User: The target is a helix-turn-helix transcriptional regulator from Ruoffia.

Target sequence: MSMDHDACANLLKSISHPIRLSLVKVLSDCEEMSVGSIQKVLDLPQSTVSQQLMKLKQVNAVSTRREGTRIYYKLIDHRIKQIIEIL

Starting minibinder: SPELEAELERLAERFARAAKRGEDASEIFEELLRVMVELGKEDPDVLDYADFVFFENGVLPVPDDEGEEVSELARLYRREKEEARAEIAAAQ

Backbone model:
């Protein structure tokens, strides 16, 4: 089994931030959430939540689903889910 | 407002096409910003959609732990969004 060290490093970097770790933890407990719902749970500003979710989306840790003008985020990387379960 | 939501979606699609083609999208951006601000006063969740559109089209920089440039369009959008949110808070 070969490991792509660059991809693994990017994955770990994506969650090595207190806010991003909190985001993935919340998303691991729920199937999907809007920014507004995450704001309420974590008591964080909208722009903070939105920006950090985009960082997670860039590395494909989360996916988005759109309903009109509503955006929902879901944690999709199984490795992140496993890491969160250990912590 | 269903009409404004439909207009927002159409403008977002036009903006994305113009941005992908490298065309001047300044007029589309201004109209999109106006509609987003108006809808954001009624429903703050629309601003999540606005952020998504602007991130996808390179207007908003995705934060980098090492820092990043902030474009004039990003500054304008952030300022208008802050003003819209302040109006919503003051009305409550």
């Amino acid at each position: 089994m070969s490991m792509d060290h660059d991809a693994c490093a990017n994955l770990l970097k994506s969650i090595s931030h207190p806010i991003r770790l909190s985001l993935v933890k919340v998303l691991s407990d729920c199937e999907e959430m809007s920014v507004g719902s995450i704001q309420k749970v974590l008591d964080l500003p909208q722009s903070t939540v939105s920006q950090q979710l985009m960082k997670l989306k860039q590395v494909n840790a989360v996916s988005t689903r759109r309903e009109g003008t509503r955006i929902y985020y879901k944690l999709i990387d199984h490795r992140i889910k496993q890491i969160i379960e250990i912590l | 407002s269903p009409e404004l939501e439909a207009e927002l979606e159409r403008l977002a699609e036009r903006f994305a096409r113009a941005a992908k083609r490298g065309e001047d999208a300044s007029e589309i951006f201004e109209e999109l910003l106006r509609v987003m601000v108006e809808l954001g006063k009624e429903d703050p969740d629309v601003l999540d959609y606005a952020d998504f559109v602007f991130f996808e089209n390179g207007v908003l920089p995705v934060p980098d732990d090492e820092g990043e440039e902030v474009s004039e369009l990003a500054r304008l959008y952030r300022r208008e969004k802050e003003e819209a949110r302040a109006e919503i808070a003051a009305a409550q």

Model: All structures and outcomes discussed here are computed predictions, with nothing measured experimentally.

User: What does D48L do to the binder?

Model: Binder D48, on helix 3, rests against target V35 and hydrogen-bonds to target Q46. With leucine, predicted binding is much weaker. No reliable pose emerges, possibly because leucine cannot make that bond and adds nonpolar bulk beside a polar partner.

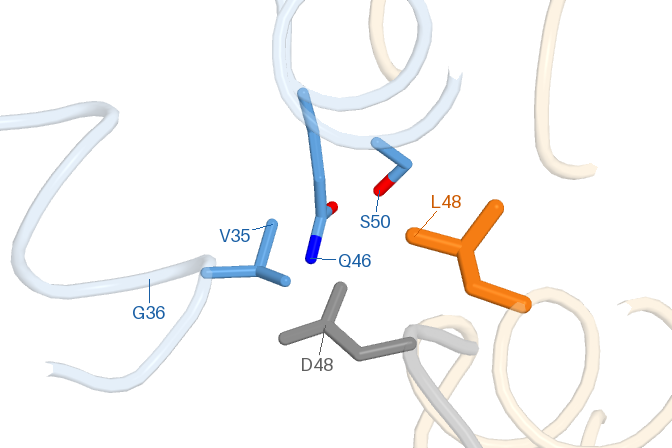
D48L is shown with the old side chain gray, the new one orange, and target V35, G36, Q46 and S50 blue. In every panel, a dashed line is a polar contact in that particular model; some don't hold up in repeat predictions, and the text doesn't count them.

User: What about E42I+F55I?

Model: Binder E42, on helix 2, has no steady target contact, while F55, on helix 3, lies against target Q51 and M54. The calculation strongly disfavors the pair and cannot place the binder confidently. Isoleucine may cover the methionine less well than a ring does, though E42I could contribute.

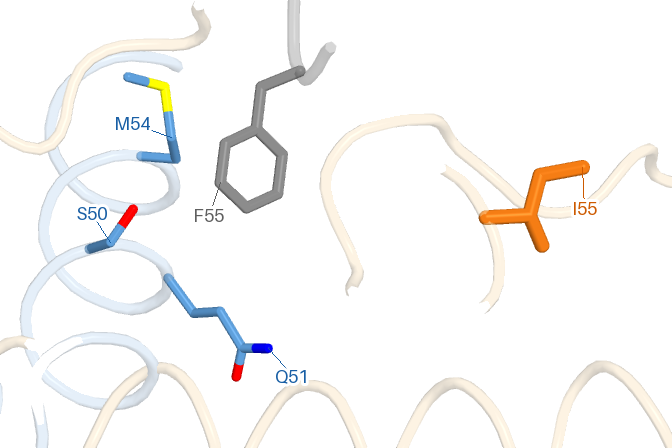
F55I is overlaid on the parent's pose beside target S50, Q51 and M54.

User: And V62I+E66L?

Model: Both sit in the binder loop after helix 3, where V62 touches target M54, K55 and Q58, and E66 has no regular partner. The modelled interface deteriorates sharply. Without a dependable pose, neither substitution can be singled out.

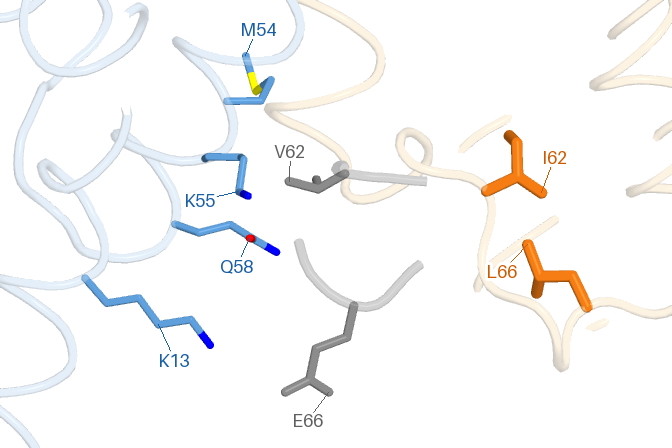
V62I+E66L is laid onto the parent's pose near target K13, M54, K55 and Q58.

User: How does F52V fare?

Model: Binder F52, on helix 3, contacts target M54, K57, T64 and I71. Predicted binding is stronger with valine, and this design becomes the parent. V52 keeps target M54 and I71. Binder D64 gains a backbone hydrogen bond to target K55 and binder D65 meets target H17, while binder Y49 loses its hydrogen bond to target R66. A smaller hydrophobic side chain may let the loop settle closer.

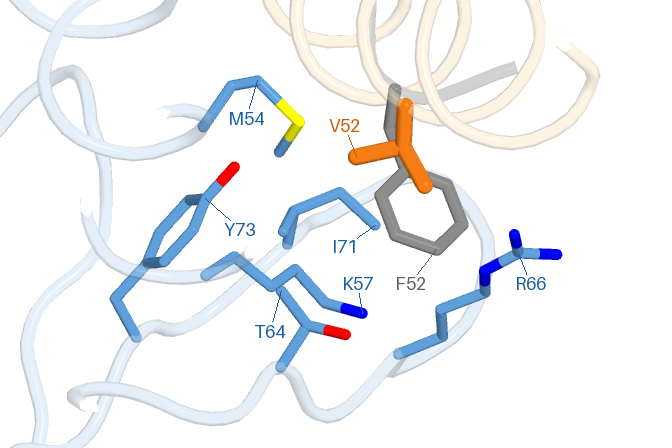
F52V appears among target M54, K57, T64, R66, I71 and Y73.

User: What happens with L47N+D48S?

Model: On binder helix 3, L47 only grazes target Q46, while D48 hydrogen-bonds to it and now touches target V35 and I71. This design is disfavored by the calculation, and its placement is uncertain. Serine may be too short to replace aspartate, but its effect is not separated from that of L47N.

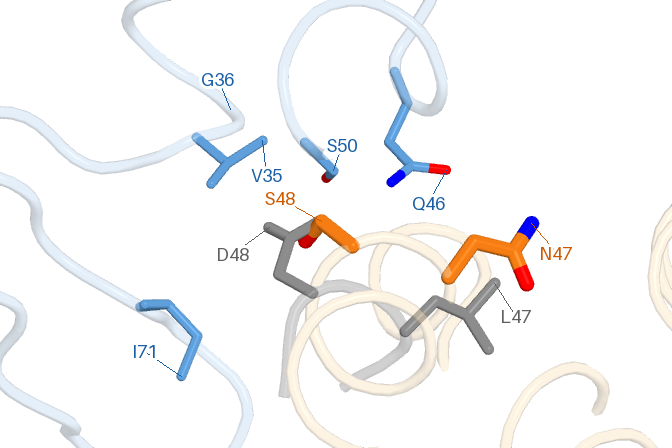
L47N+D48S is shown near target V35, Q46, S50 and I71.

User: And Y49W+V62Y+E69H?

Model: Binder Y49, on helix 3, lies against target R66, T69 and I71. In the binder loop, V62 touches target M54, K55 and Q58, and E69 has no stable contact. The modelled interface deteriorates. W49 loses target R66 and Y62 loses target K55, each keeping its other partners. Binder L8 reaches target T69, but binder E9 loses its salt bridge to target R66, and the loop contacts gained with F52V disappear. The larger rings may shift the binder.

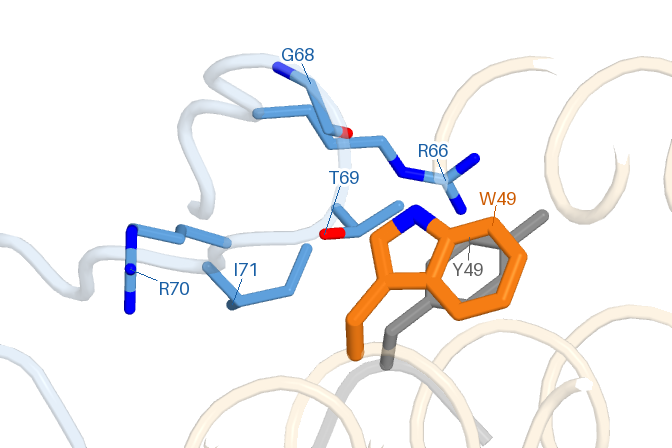
Y49W is drawn beside target R66, G68, T69, R70 and I71.

User: What comes of D65K+E69V?

Model: Binder D65, in the loop, touches target H17 and forms salt bridges with target R20 and K55; binder E69 has no steady partner. Predicted binding is far weaker, with no convincing pose. Lysine facing positive residues is a plausible cause, although the design also removes a second negative charge.

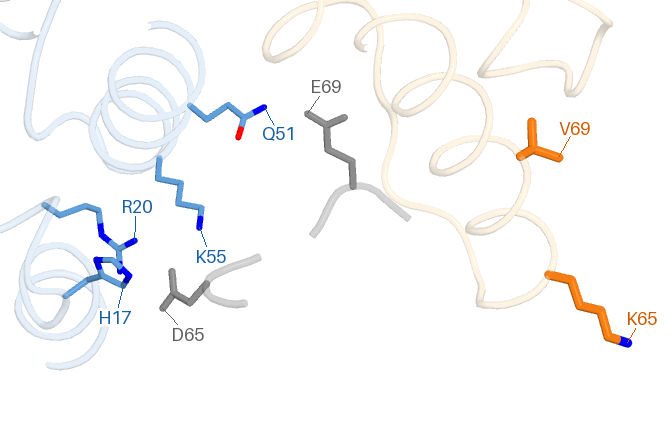
D65K+E69V is superimposed on the parent's pose near target H17, R20, Q51 and K55.

User: How about D48E+F55W+D65M?

Model: Binder D48 engages target V35, Q46 and I71, binder F55 covers target Q51 and M54, and binder D65 meets target H17, R20 and K55. The combination is heavily disfavored by the calculation. No trustworthy pose remains to show which of these disturbed patches matters most.

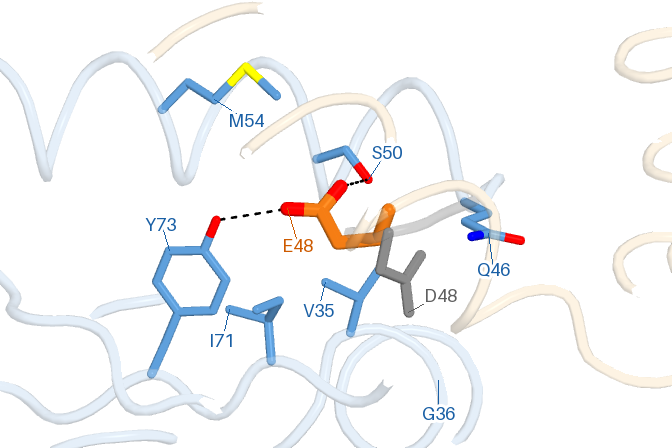
D48E is shown with target residues including V35, Q46, S50 and I71.

User: What does F55L+P63M do?

Model: Binder F55 rests on target Q51 and M54. Binder P63, in the loop, also touches Q51 and makes a backbone hydrogen bond to target K55. The modelled interface deteriorates greatly, leaving the binder's position unresolved. Losing the aromatic surface, the proline's stiffness or both could be responsible.

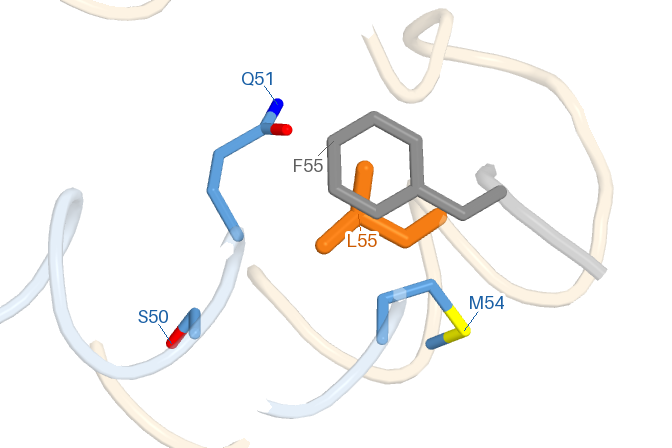
F55L appears beside target S50, Q51 and M54.

User: And E5M+F55Q?

Model: Binder E5, on helix 1, touches target T69, and binder F55 sits against target Q51 and M54. Predicted binding is much weaker, and no clear pose forms. Polar glutamine probably suits the methionine poorly, though E5M may share the blame.

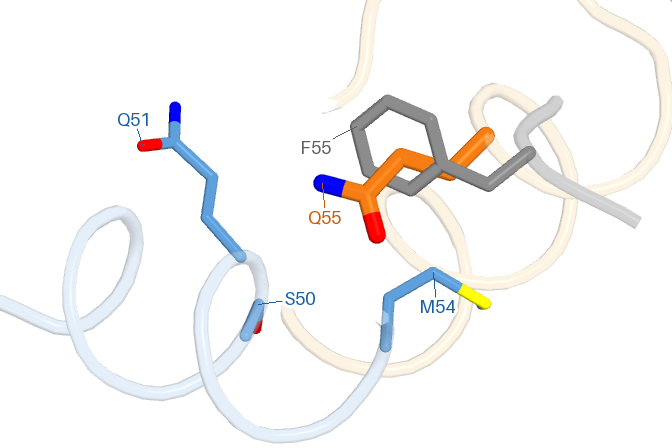
F55Q is drawn with target S50, Q51 and M54.

User: What about A12E alone?

Model: Binder A12, on helix 1, makes no lasting contact with the target. The calculation strongly disfavors glutamate here and finds no reliable pose. The contacts do not explain this result.

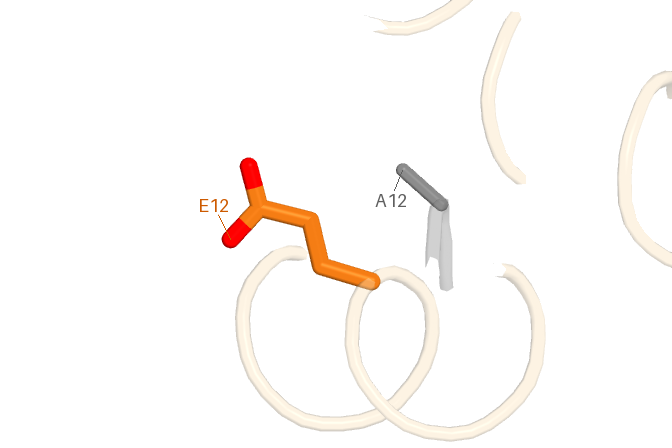
A12E is overlaid on the parent's pose, with no target residue close enough to draw.

User: How does D48E+Y49K+F55L turn out?

Model: All lie on binder helix 3: D48 meets target V35, Q46 and I71, Y49 meets target R66, T69 and I71, and F55 meets target Q51 and M54. Predicted binding is far weaker, without a settled pose. Removing two rings and placing lysine near target R66 could both hurt, as could lengthening the acid.

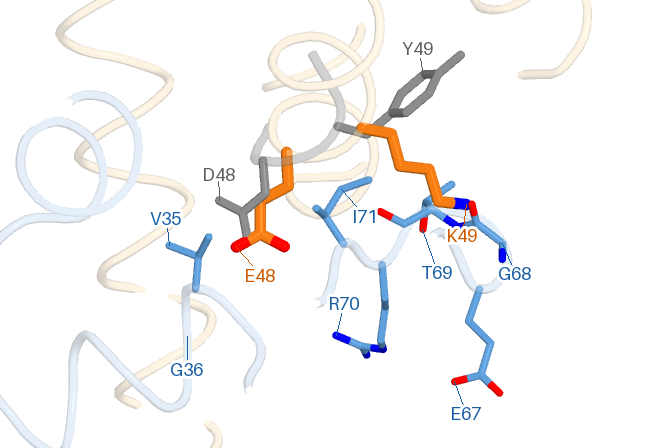
D48E+Y49K is laid onto the parent's pose near target V35, T69, R70 and I71.

User: And D48A by itself?

Model: Binder D48 touches target V35 and I71 and hydrogen-bonds to target Q46. The modelled interface deteriorates. A48 keeps only V35, and binder K81 also loses its bond to Q46. Elsewhere, binder E9 trades target R66 for G68, binder E56 pairs with R66, binder D45 bonds to the target G36 backbone, and binder D65 leaves target H17. Together with D48L, this suggests that aspartate's hydrogen bond matters.

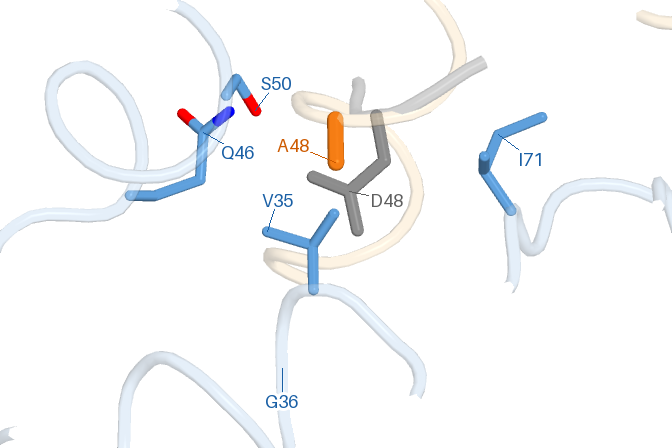
D48A is shown among target V35, G36, Q46, S50 and I71.

User: What does D45E change?

Model: Binder D45, on helix 3, leans on target R70 and forms a salt bridge with it. Predicted binding is essentially unchanged, so the F52V design remains the parent. E45 keeps the salt bridge without the packing, suggesting that the flexible arginine accepts either acid.

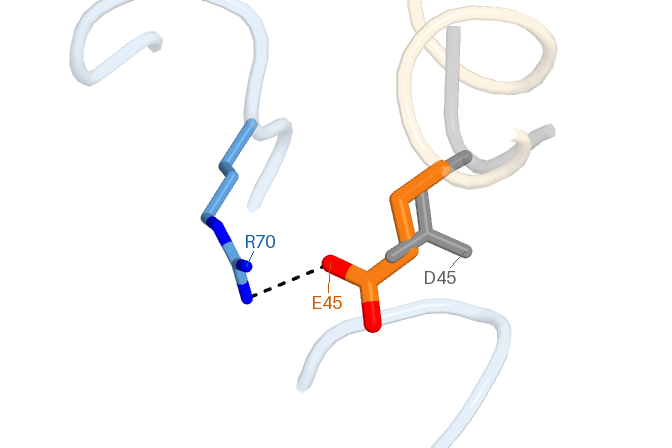
D45E is drawn beside target R70.

User: And L8A+D45E+R85Q?

Model: Binder L8, on helix 1, has no steady contact, D45 pairs with target R70, and binder R85, on helix 4, rests against target Q46. The modelled interface improves greatly, making this the parent. A8 stays out of contact, E45 keeps the salt bridge, and Q85 hydrogen-bonds to Q46. Binder E9 moves from target R66 to G68, binder F55 moves from target Q51 to K57, and binder D64 loses its bond to target K55. Since D45E alone is neutral, the gain probably involves L8A, R85Q or the combination. The new hydrogen bond and reduced positive charge are plausible reasons.

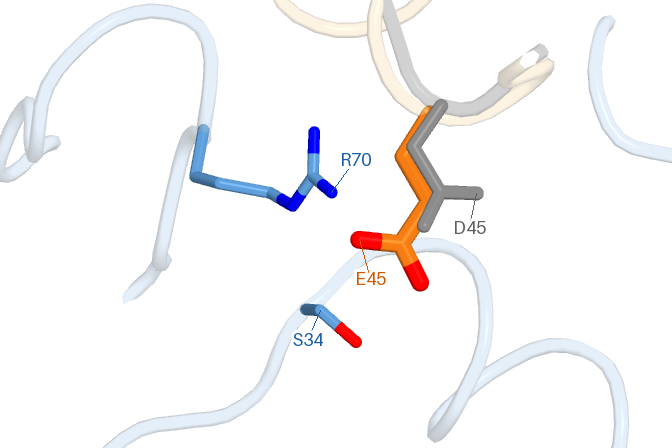
D45E appears with target S34 and R70.

User: What happens with A19V+E68A?

Model: Neither binder A19, on helix 1, nor binder E68, in the loop, contacts the target steadily. The pair is favored by the calculation and carried forward. Both new residues remain out of contact. Binder E56 gains a salt bridge to target R66 and binder K81 a hydrogen bond to target S47, while binder F55 and E56 stop packing against target K57. The effect seems indirect and cannot be assigned to either substitution.

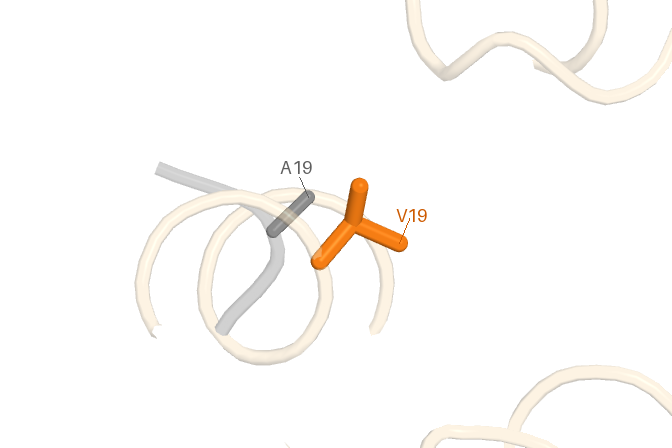
A19V is shown with no target residue near enough to draw.

User: Which design is best overall, and what does this target want?

Model: The best carries L8A+A19V+D45E+F52V+E68A+R85Q, with a confidently modelled interface and much stronger predicted binding than the start.

Final sequence: SPELEAEAERLAERFARAVKRGEDASEIFEELLRVMVELGKEDPEVLDYADVVFFENGVLPVPDDEGAEVSELARLYRREKEEAQAEIAAAQ

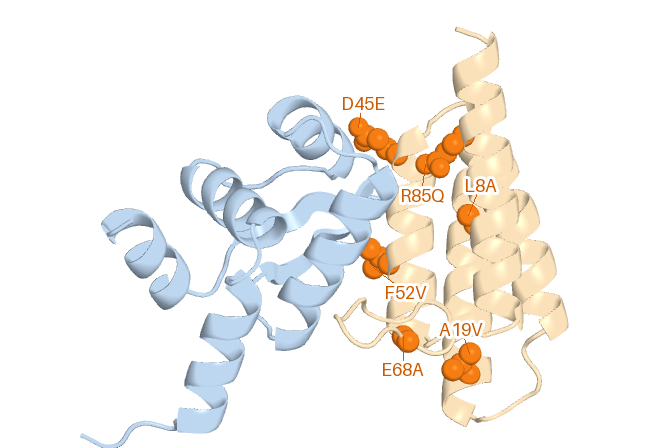
The final complex shows the target in pale blue, the binder in pale orange, and side chains changed from the start as orange spheres.

The predictions favor acids facing the target's basic residues: binder D43 and either acid at 45 for target R70, and binder E56 for target K57 and R66. They also favor hydrogen-bonding partners around target Q46, S47 and S50, supplied by binder D48, D51, K81 and Q85.

For packing, the favored design sets binder Y49 and a small hydrophobic V52 against target I71, and binder F55 against target M54. Binder V62 and P63 lie along target Q51, K55 and Q58.

The calculations argue against replacing binder D48 or placing glutamate at binder position 12. They also disfavor every design that changes binder Y49, F55, V62, P63 or D65, although those substitutions always come with others, so their individual costs remain uncertain.